# Binder replacements against a mite calponin-homology domain

The target is a calponin-homology (CH) domain-containing protein from Acari.

Target sequence: MDMETKTTVTRTRFGPVGRSGTDVKDMLLRWCQTKTSGYPHVNVVNFSSSWCDGMAFCALIHHYYPDAFDFSTLDPKNRRSNFDLAFKTAEEKADIAPLLDVDDMILMKDKPDWKCVFTYVQSMYRKLRELDYREIQD

Starting binder: MTDEEEDKFFNLFDFGNPKELVEFLVKIVKEDKGEEQKRFLKTIERLVEKNPDEYKEYYDEFMSQ

Computed backbone of the complex, before any changes:
Amino acid sequence: MDMETKTTVTRTRFGPVGRSGTDVKDMLLRWCQTKTSGYPHVNVVNFSSSWCDGMAFCALIHHYYPDAFDFSTLDPKNRRSNFDLAFKTAEEKADIAPLLDVDDMILMKDKPDWKCVFTYVQSMYRKLRELDYREIQD
Amino acid sequence: MTDEEEDKFFNLFDFGNPKELVEFLVKIVKEDKGEEQKRFLKTIERLVEKNPDEYKEYYDEFMSQ
Repeated sequence: MDMETKTTVTRTRFGPVGRSGTDVKDMLLRWCQTKTSGYPHVNVVNFSSSWCDGMAFCALIHHYYPDAFDFSTLDPKNRRSNFDLAFKTAEEKADIAPLLDVDDMILMKDKPDWKCVFTYVQSMYRKLRELDYREIQD
Repeated sequence: MTDEEEDKFFNLFDFGNPKELVEFLVKIVKEDKGEEQKRFLKTIERLVEKNPDEYKEYYDEFMSQ
């Protein structure tokens, strides 16, 4: 049974109802929230400030590769090392290109450019969702 | 960006073909200014560089316009 949302019927991309950009954004945001659930210091609610200390990137990649590093040793104050770790791990383990420049992320402080962040997180999603399908099929 | 442009930005990453996506991303870069433009341009250039078969031809075409 299809669930109707308020004034806009939102479905999977296979229904007769078109897909708005807001639906795409919310789906990606929910995916991030699901995959980072239970990680300390991480509360993904946007594609800007939620990512400013690198902890969300680390949590997201750690969810898929928990043996790559020990998340419990990370500190949100160590922003540069968090970004370096997340981007390098994502590239090495999942072949995710490092689209975000660490120096730029540091300079943007608590308001990273949401276009840059979304672009990178979407690229992570495209690679990592394949692992979700493999786990289901095993 | 306008509300319509933001909606299109999100939509094209999921539903756009490579040409549509790159055309729009180049448009947004050209509308940006200052440090915001430099940072987003760098992000797009890295995306294209790492996926050249998919994006490079379109990126070069639209950047030259």

Binding has not been measured; all structures and outcomes here are computed predictions.

## Step 1: D7E, R39W, K50Y

In the binder's first helix, D7 hydrogen bonds to the backbone of target G21 and T22. In its third helix, R39 lies against target D104 and M108, and K50 against A97. According to the prediction, this variant binds no differently from the running best, which for now remains the starting design.

E7 keeps the hydrogen bonds, W39 also reaches target L107, and Y50 adds P98. The loss of a salt bridge between binder D32 and target K115 may offset these gains.

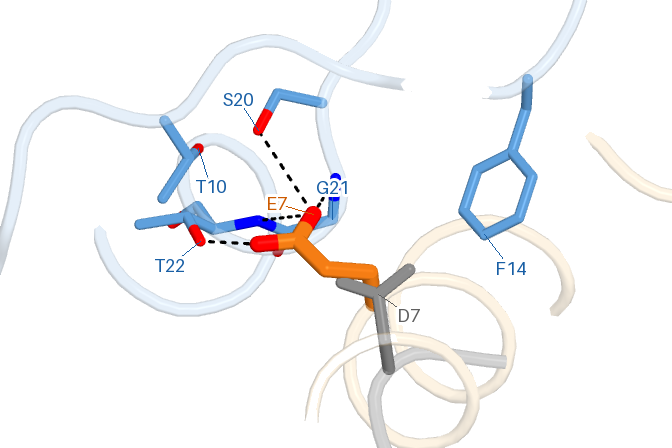
D7E near target S20, G21 and T22, with the old side chain gray, the new one orange and target residues blue. These views use one predicted model apiece and draw its polar contacts as dashes; only those that persist from model to model count as bonds in the text.

## Step 2: F40A, R46E, K50R

Binder F40 rests on target K115 and C116, and K50 on A97. Between them, R46 touches target L99, hydrogen bonds to the P98 and L100 backbone, and pairs with D101. Status of these replacements: predicted affinity greatly diminished versus the running best.

No reliable pose emerges. Removing the F40 ring and bringing an acid near target D101 are both plausible causes.

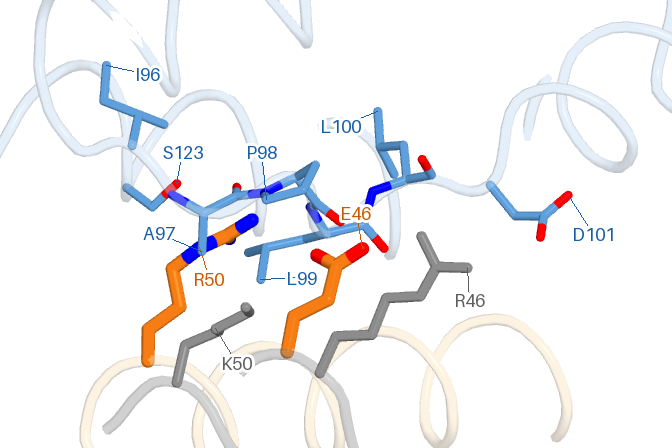
R46E and K50R, overlaid on the earlier pose, near target A97 to D101.

## Step 3: E6F, K42R

Binder E6 touches target W114, while K42 forms salt bridges with target D101 and D104. Versus the running best, the variant is predicted to bind far worse.

F6 adds target K25, but binder F10 loses G21 and W114, and R42 bridges only to D104. The new ring may crowd F10, and arginine may fit the acidic pair less well.

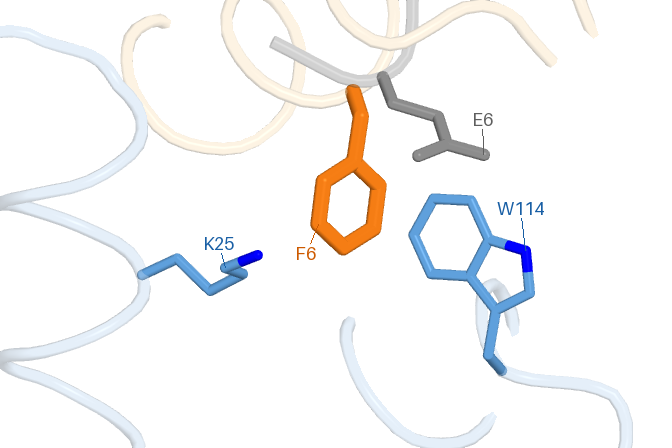
E6F beside target K25 and W114.

## Step 4: F10L, F15Y, R46L

Binder F10 sits among target G21, V24, K25, W114 and F118. F15 touches target R19 and V24, and R46 holds the P98 to D101 loop. According to the prediction, the variant binds much worse than the running best.

L10 and Y15 both lack contact with target V24, although Y15 hydrogen bonds to R19. L46 retains only target L99. Thinner packing around V24 may contribute, but no replacement is isolated.

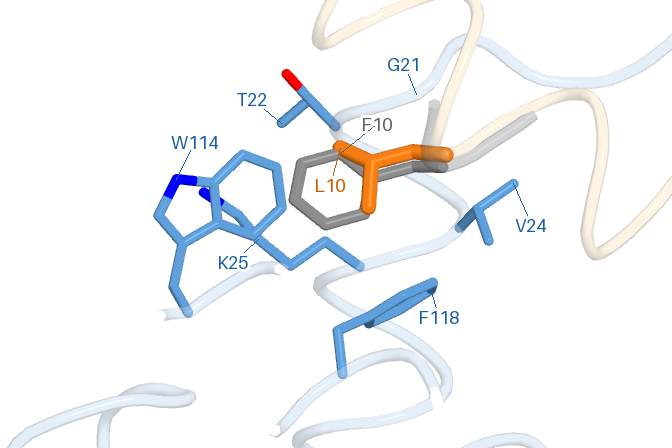
F10L among target G21, V24, K25, W114 and F118.

## Step 5: D7E, N11L, D32L

Binder D7 hydrogen bonds to the backbone of target G21 and T22, and N11 to that of R19. D32, in a binder loop, pairs with target K115. Status of the trio: predicted affinity improved over the running best. All three are carried forward.

E7 keeps the hydrogen bonds and joins L11 against target S20 and G21, while L32 lies along K115. Added packing may outweigh the lost polar contacts, since exposed ones compete with water.

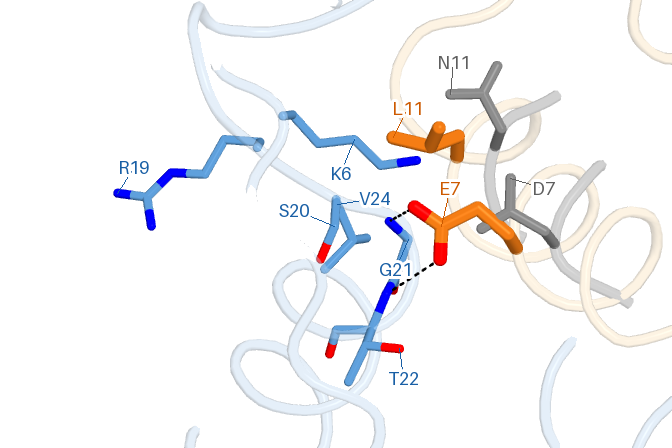
D7E and N11L near target R19, S20, G21 and T22.

## Step 6: E7D, R46K

Binder E7 contacts target S20, G21 and T22, and R46 bonds to the loop around target D101. Versus the running best, the variant is expected to bind about equally well, and it is not adopted.

D7 loses target S20 but preserves the backbone hydrogen bonds, so either acid seems adequate. K46 touches only target L99, suggesting that the arginine's polar contacts are dispensable.

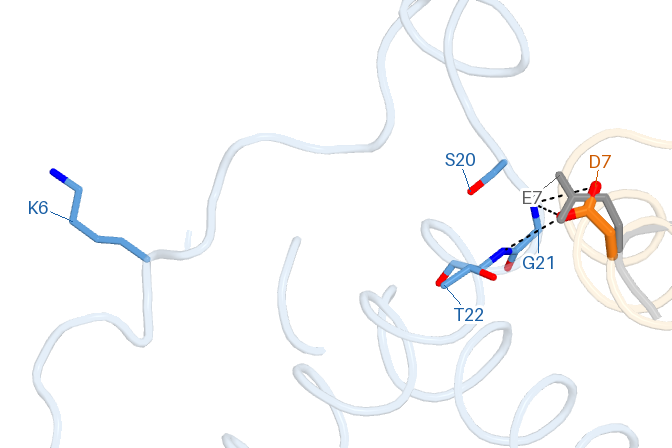
E7D near target S20, G21 and T22.

## Step 7: F9G, L32Y

Binder F9 lies against target W114, K115 and F118, and L32 also meets K115. According to the prediction, this variant binds far worse than the running best.

Y32 still touches target K115, but G9 makes no stable contact. The binder shifts, and its M1 and E6 leave target W114. Glycine removes an aromatic anchor and tends to weaken helices, either of which could explain the movement.

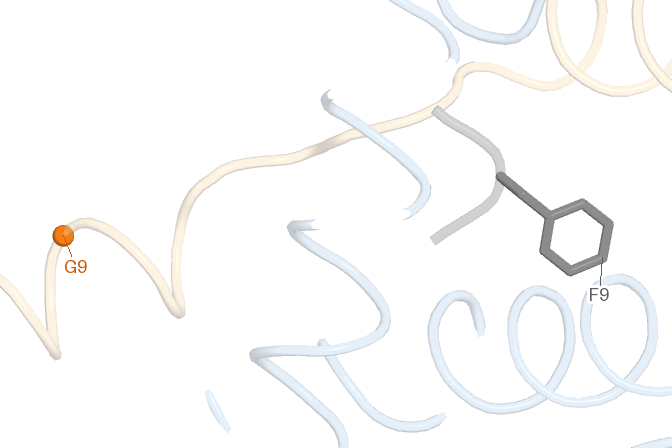
F9G, with the old binder overlaid on the new pose and no target residue close enough to draw.

## Step 8: D14P, R39K

In the running best, binder D14 touches target V24 and hydrogen bonds to Q122, while R39 meets target D104 and M108. Status of the pair: predicted affinity sharply diminished.

P14 has no lasting contact, neighboring F15 loses target V24, and K39 retains only M108. Proline lacks a backbone NH and may distort the end of the first helix, though the lysine could also contribute.

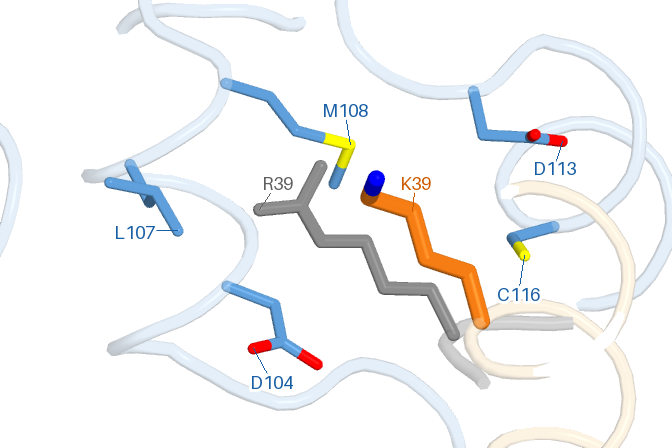
R39K near target D104, L107 and M108.

## Step 9: F10Y, R46K

Binder F10 contacts target G21, K25, W114 and F118, and R46 pairs with target D101. Versus the running best, the variant binds about equally well in the prediction and is set aside.

Y10 keeps the same partners, so the site appears to accept a hydroxyl on the ring. K46 again touches only target L99.

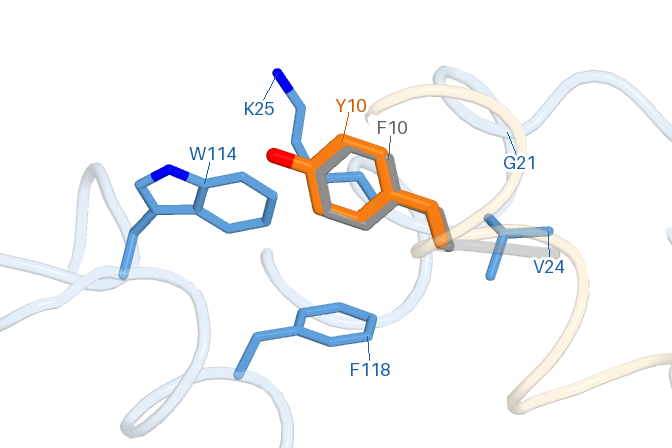
F10Y among target G21, K25, W114 and F118.

## Step 10: E7Q, F9V, F15W

Binder E7 engages target S20 to T22, F9 covers W114, K115 and F118, and F15 touches V24. According to the prediction, the variant binds worse than the running best.

The pose moves, and none of the new side chains holds a consistent contact. Binder R39 gains a salt bridge to target D113. As in step 7, the shift accompanies loss of the F9 ring, which suggests that it helps seat the helix.

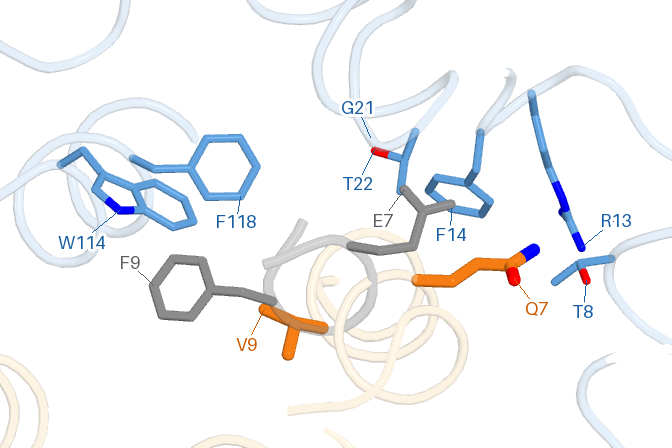
E7Q and F9V with target G21, T22, W114 and F118.

## Step 11: E6W, T43I, R46W

Binder E6 touches target W114, T43 sits against C116 and T119, and R46 follows the P98 to D101 loop. Status of this combination: predicted affinity far below the running best.

The pose is too uncertain to supply contacts. An aromatic at binder position 6 also accompanied a large drop in step 3, so crowding there is one possibility.

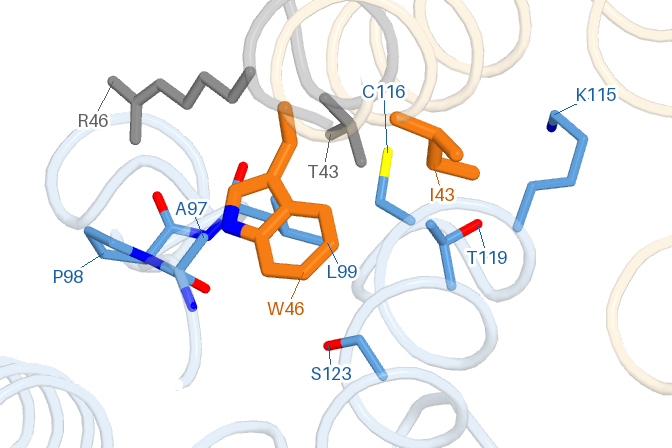
R46W and T43I, overlaid on the earlier pose, near target L99, C116 and T119.

## Step 12: L32Y, K42Y, T43S

Binder L32 meets target K115, K42 bridges D101 and D104, and T43 touches C116 and T119. Versus the running best, the variant is predicted to bind much worse.

Y32 stays on target K115. Y42 lies over L99 to D101 without salt bridges, and S43 leaves C116 and T119 to hydrogen bond with the L99 backbone. Binder R46 also loses D101, leaving the acidic patch without either positive partner, which may explain the drop.

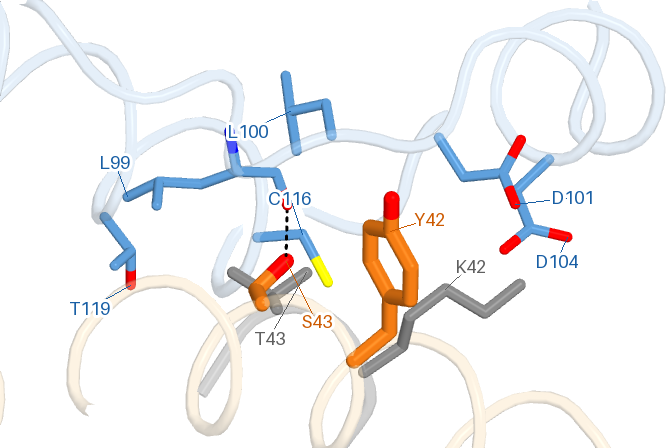
K42Y and T43S near target L99, D101, D104, C116 and T119.

## Step 13: T43V, R46K

Binder T43 rests on target C116 and T119, and R46 bonds to the nearby loop. According to the prediction, the variant binds much like the running best, which stays in place.

V43 retains both partners and adds target L99, the only contact of K46. Valine resembles threonine in shape, so a small branched side chain seems to matter more than the hydroxyl.

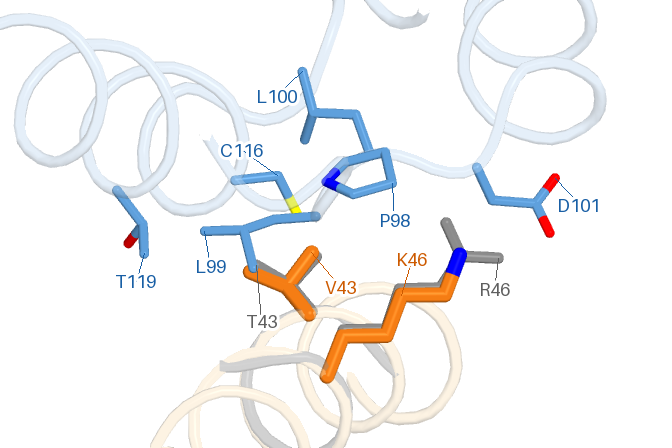
T43V and R46K near target L99, D101, C116 and T119.

## Step 14: F10I, K42R

Binder F10 touches target G21, K25, W114 and F118, and K42 pairs with D101 and D104. Status of these replacements: predicted affinity diminished versus the running best.

I10 gains target V24 but loses W114, and binder E7 loses its hydrogen bond to the T22 backbone. R42 again bridges only to D104. Poorer fit at either site could be responsible.

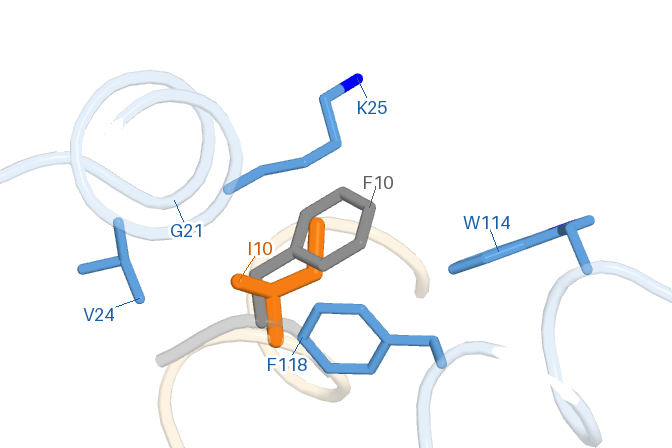
F10I among target G21, V24, K25, W114 and F118.

## Step 15: D14S, R46W

Binder D14 contacts target V24 and Q122, and R46 forms its salt bridge with D101. Versus the running best, the variant is expected to bind about equally well and is not kept.

S14 retains target V24, while W46 spreads across L99, L100 and D101. Ring packing may substitute for the polar contacts, so R46W alone is unlikely to explain step 11.

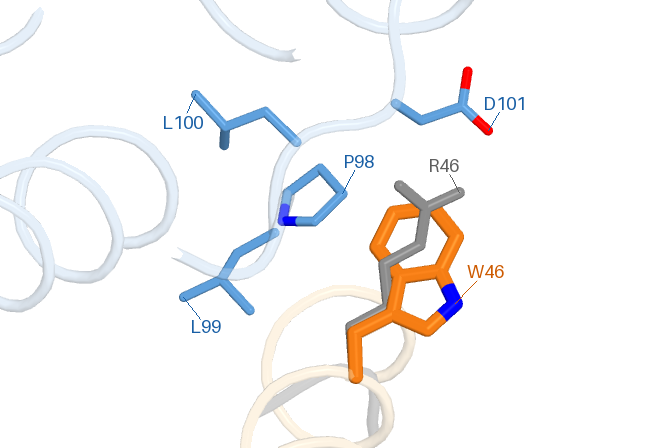
R46W beside target P98, L99, L100 and D101.

## Step 16: L11K, F15Q

Binder L11 lies against target S20 and G21, and F15 against V24. According to the prediction, the variant binds better than the running best, and both replacements are carried forward.

K11 only grazes target R19 and G21. Q15 meets G18 and hydrogen bonds to the R19 backbone. Binder D14 trades target Q122 for a salt bridge with R19, and F10 gains V24. Polar partners may suit this loop, though credit cannot be divided between the replacements.

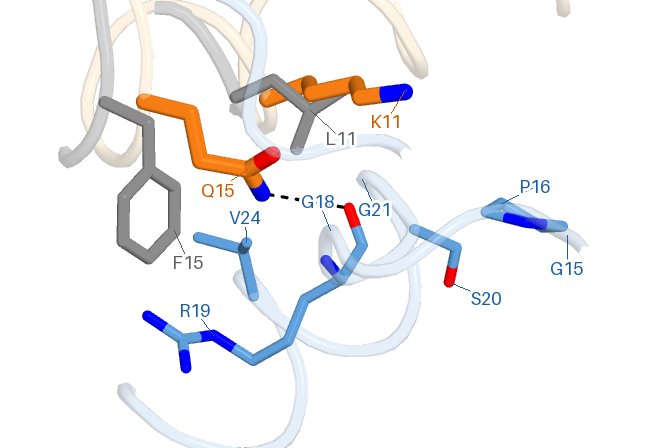
F15Q and L11K near target G18, R19, G21 and V24.

## Step 17: L32D, K50S

Binder L32 lies along target K115, and K50 touches A97. Status of the pair: predicted affinity roughly retained, leaving the running best unchanged.

D32 restores the salt bridge, binder I28 regains target K115, and S50 scarcely reaches A97. Lysine offers both a charged tip and a nonpolar stem, which may be why either residue serves at position 32.

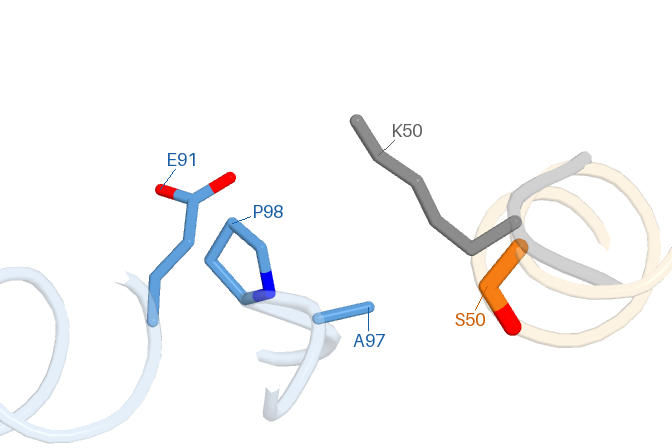
K50S near target E91, A97 and P98.

## Step 18: F9L, F10A, E36W

Binder F9 and F10 both contact target W114 and F118, with F9 also on K115 and F10 on G21, V24 and K25. Binder E36 pairs with target K115 but sits near the like-charged D113. Versus the running best, the variant is predicted to bind far worse.

L9 keeps only target F118, and A10 only V24 and F118. W36 touches D113 and gives up the salt bridge. Stripping both rings from target W114 is a likely contributor.

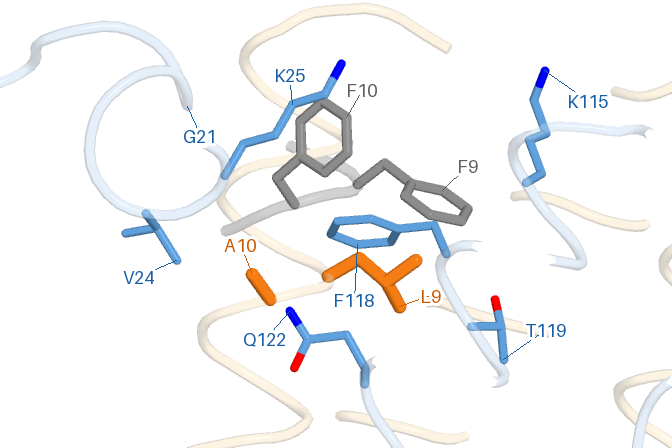
F10A and F9L near target V24, K115 and F118.

## The final design

The overall best comes from step 16 and carries D7E, N11K, F15Q and D32L relative to the start. It is predicted to bind better than the starting design, with a confidently modelled interface.

Final binder: MTDEEEEKFFKLFDQGNPKELVEFLVKIVKELKGEEQKRFLKTIERLVEKNPDEYKEYYDEFMSQ

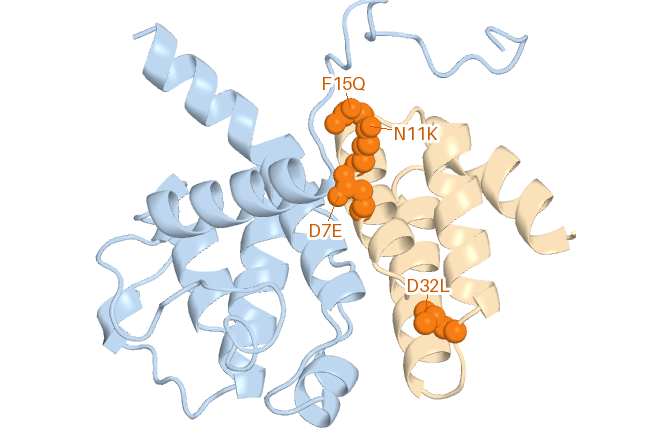
The final complex, with the target pale blue, the binder pale orange and side chains that differ from the start as orange spheres.

## What the predictions favor

The predictions favor aromatic rings at binder positions 9 and 10, against target W114 and F118, with tyrosine tolerated at 10. Binder F13 and F40 extend the packing to target T119 and C116, although F13 is never varied and F40 only alongside other replacements.

Near target G18 to T22, they favor an acid at binder position 7 and the combination of K11 and Q15, with D14 pairing with target R19. In the third helix, they favor lysine at 42 for target D101 and D104, and threonine or valine at 43. Position 46 accepts arginine, lysine or tryptophan, position 32 accepts leucine or aspartate, and position 50 appears permissive.

Replacements to avoid, all judged from combinations, are nonaromatic residues at 9 or 10, aromatics at 6, proline at 14, tyrosine at 32, loss of K42, and alanine at 40 together with an acid at 46.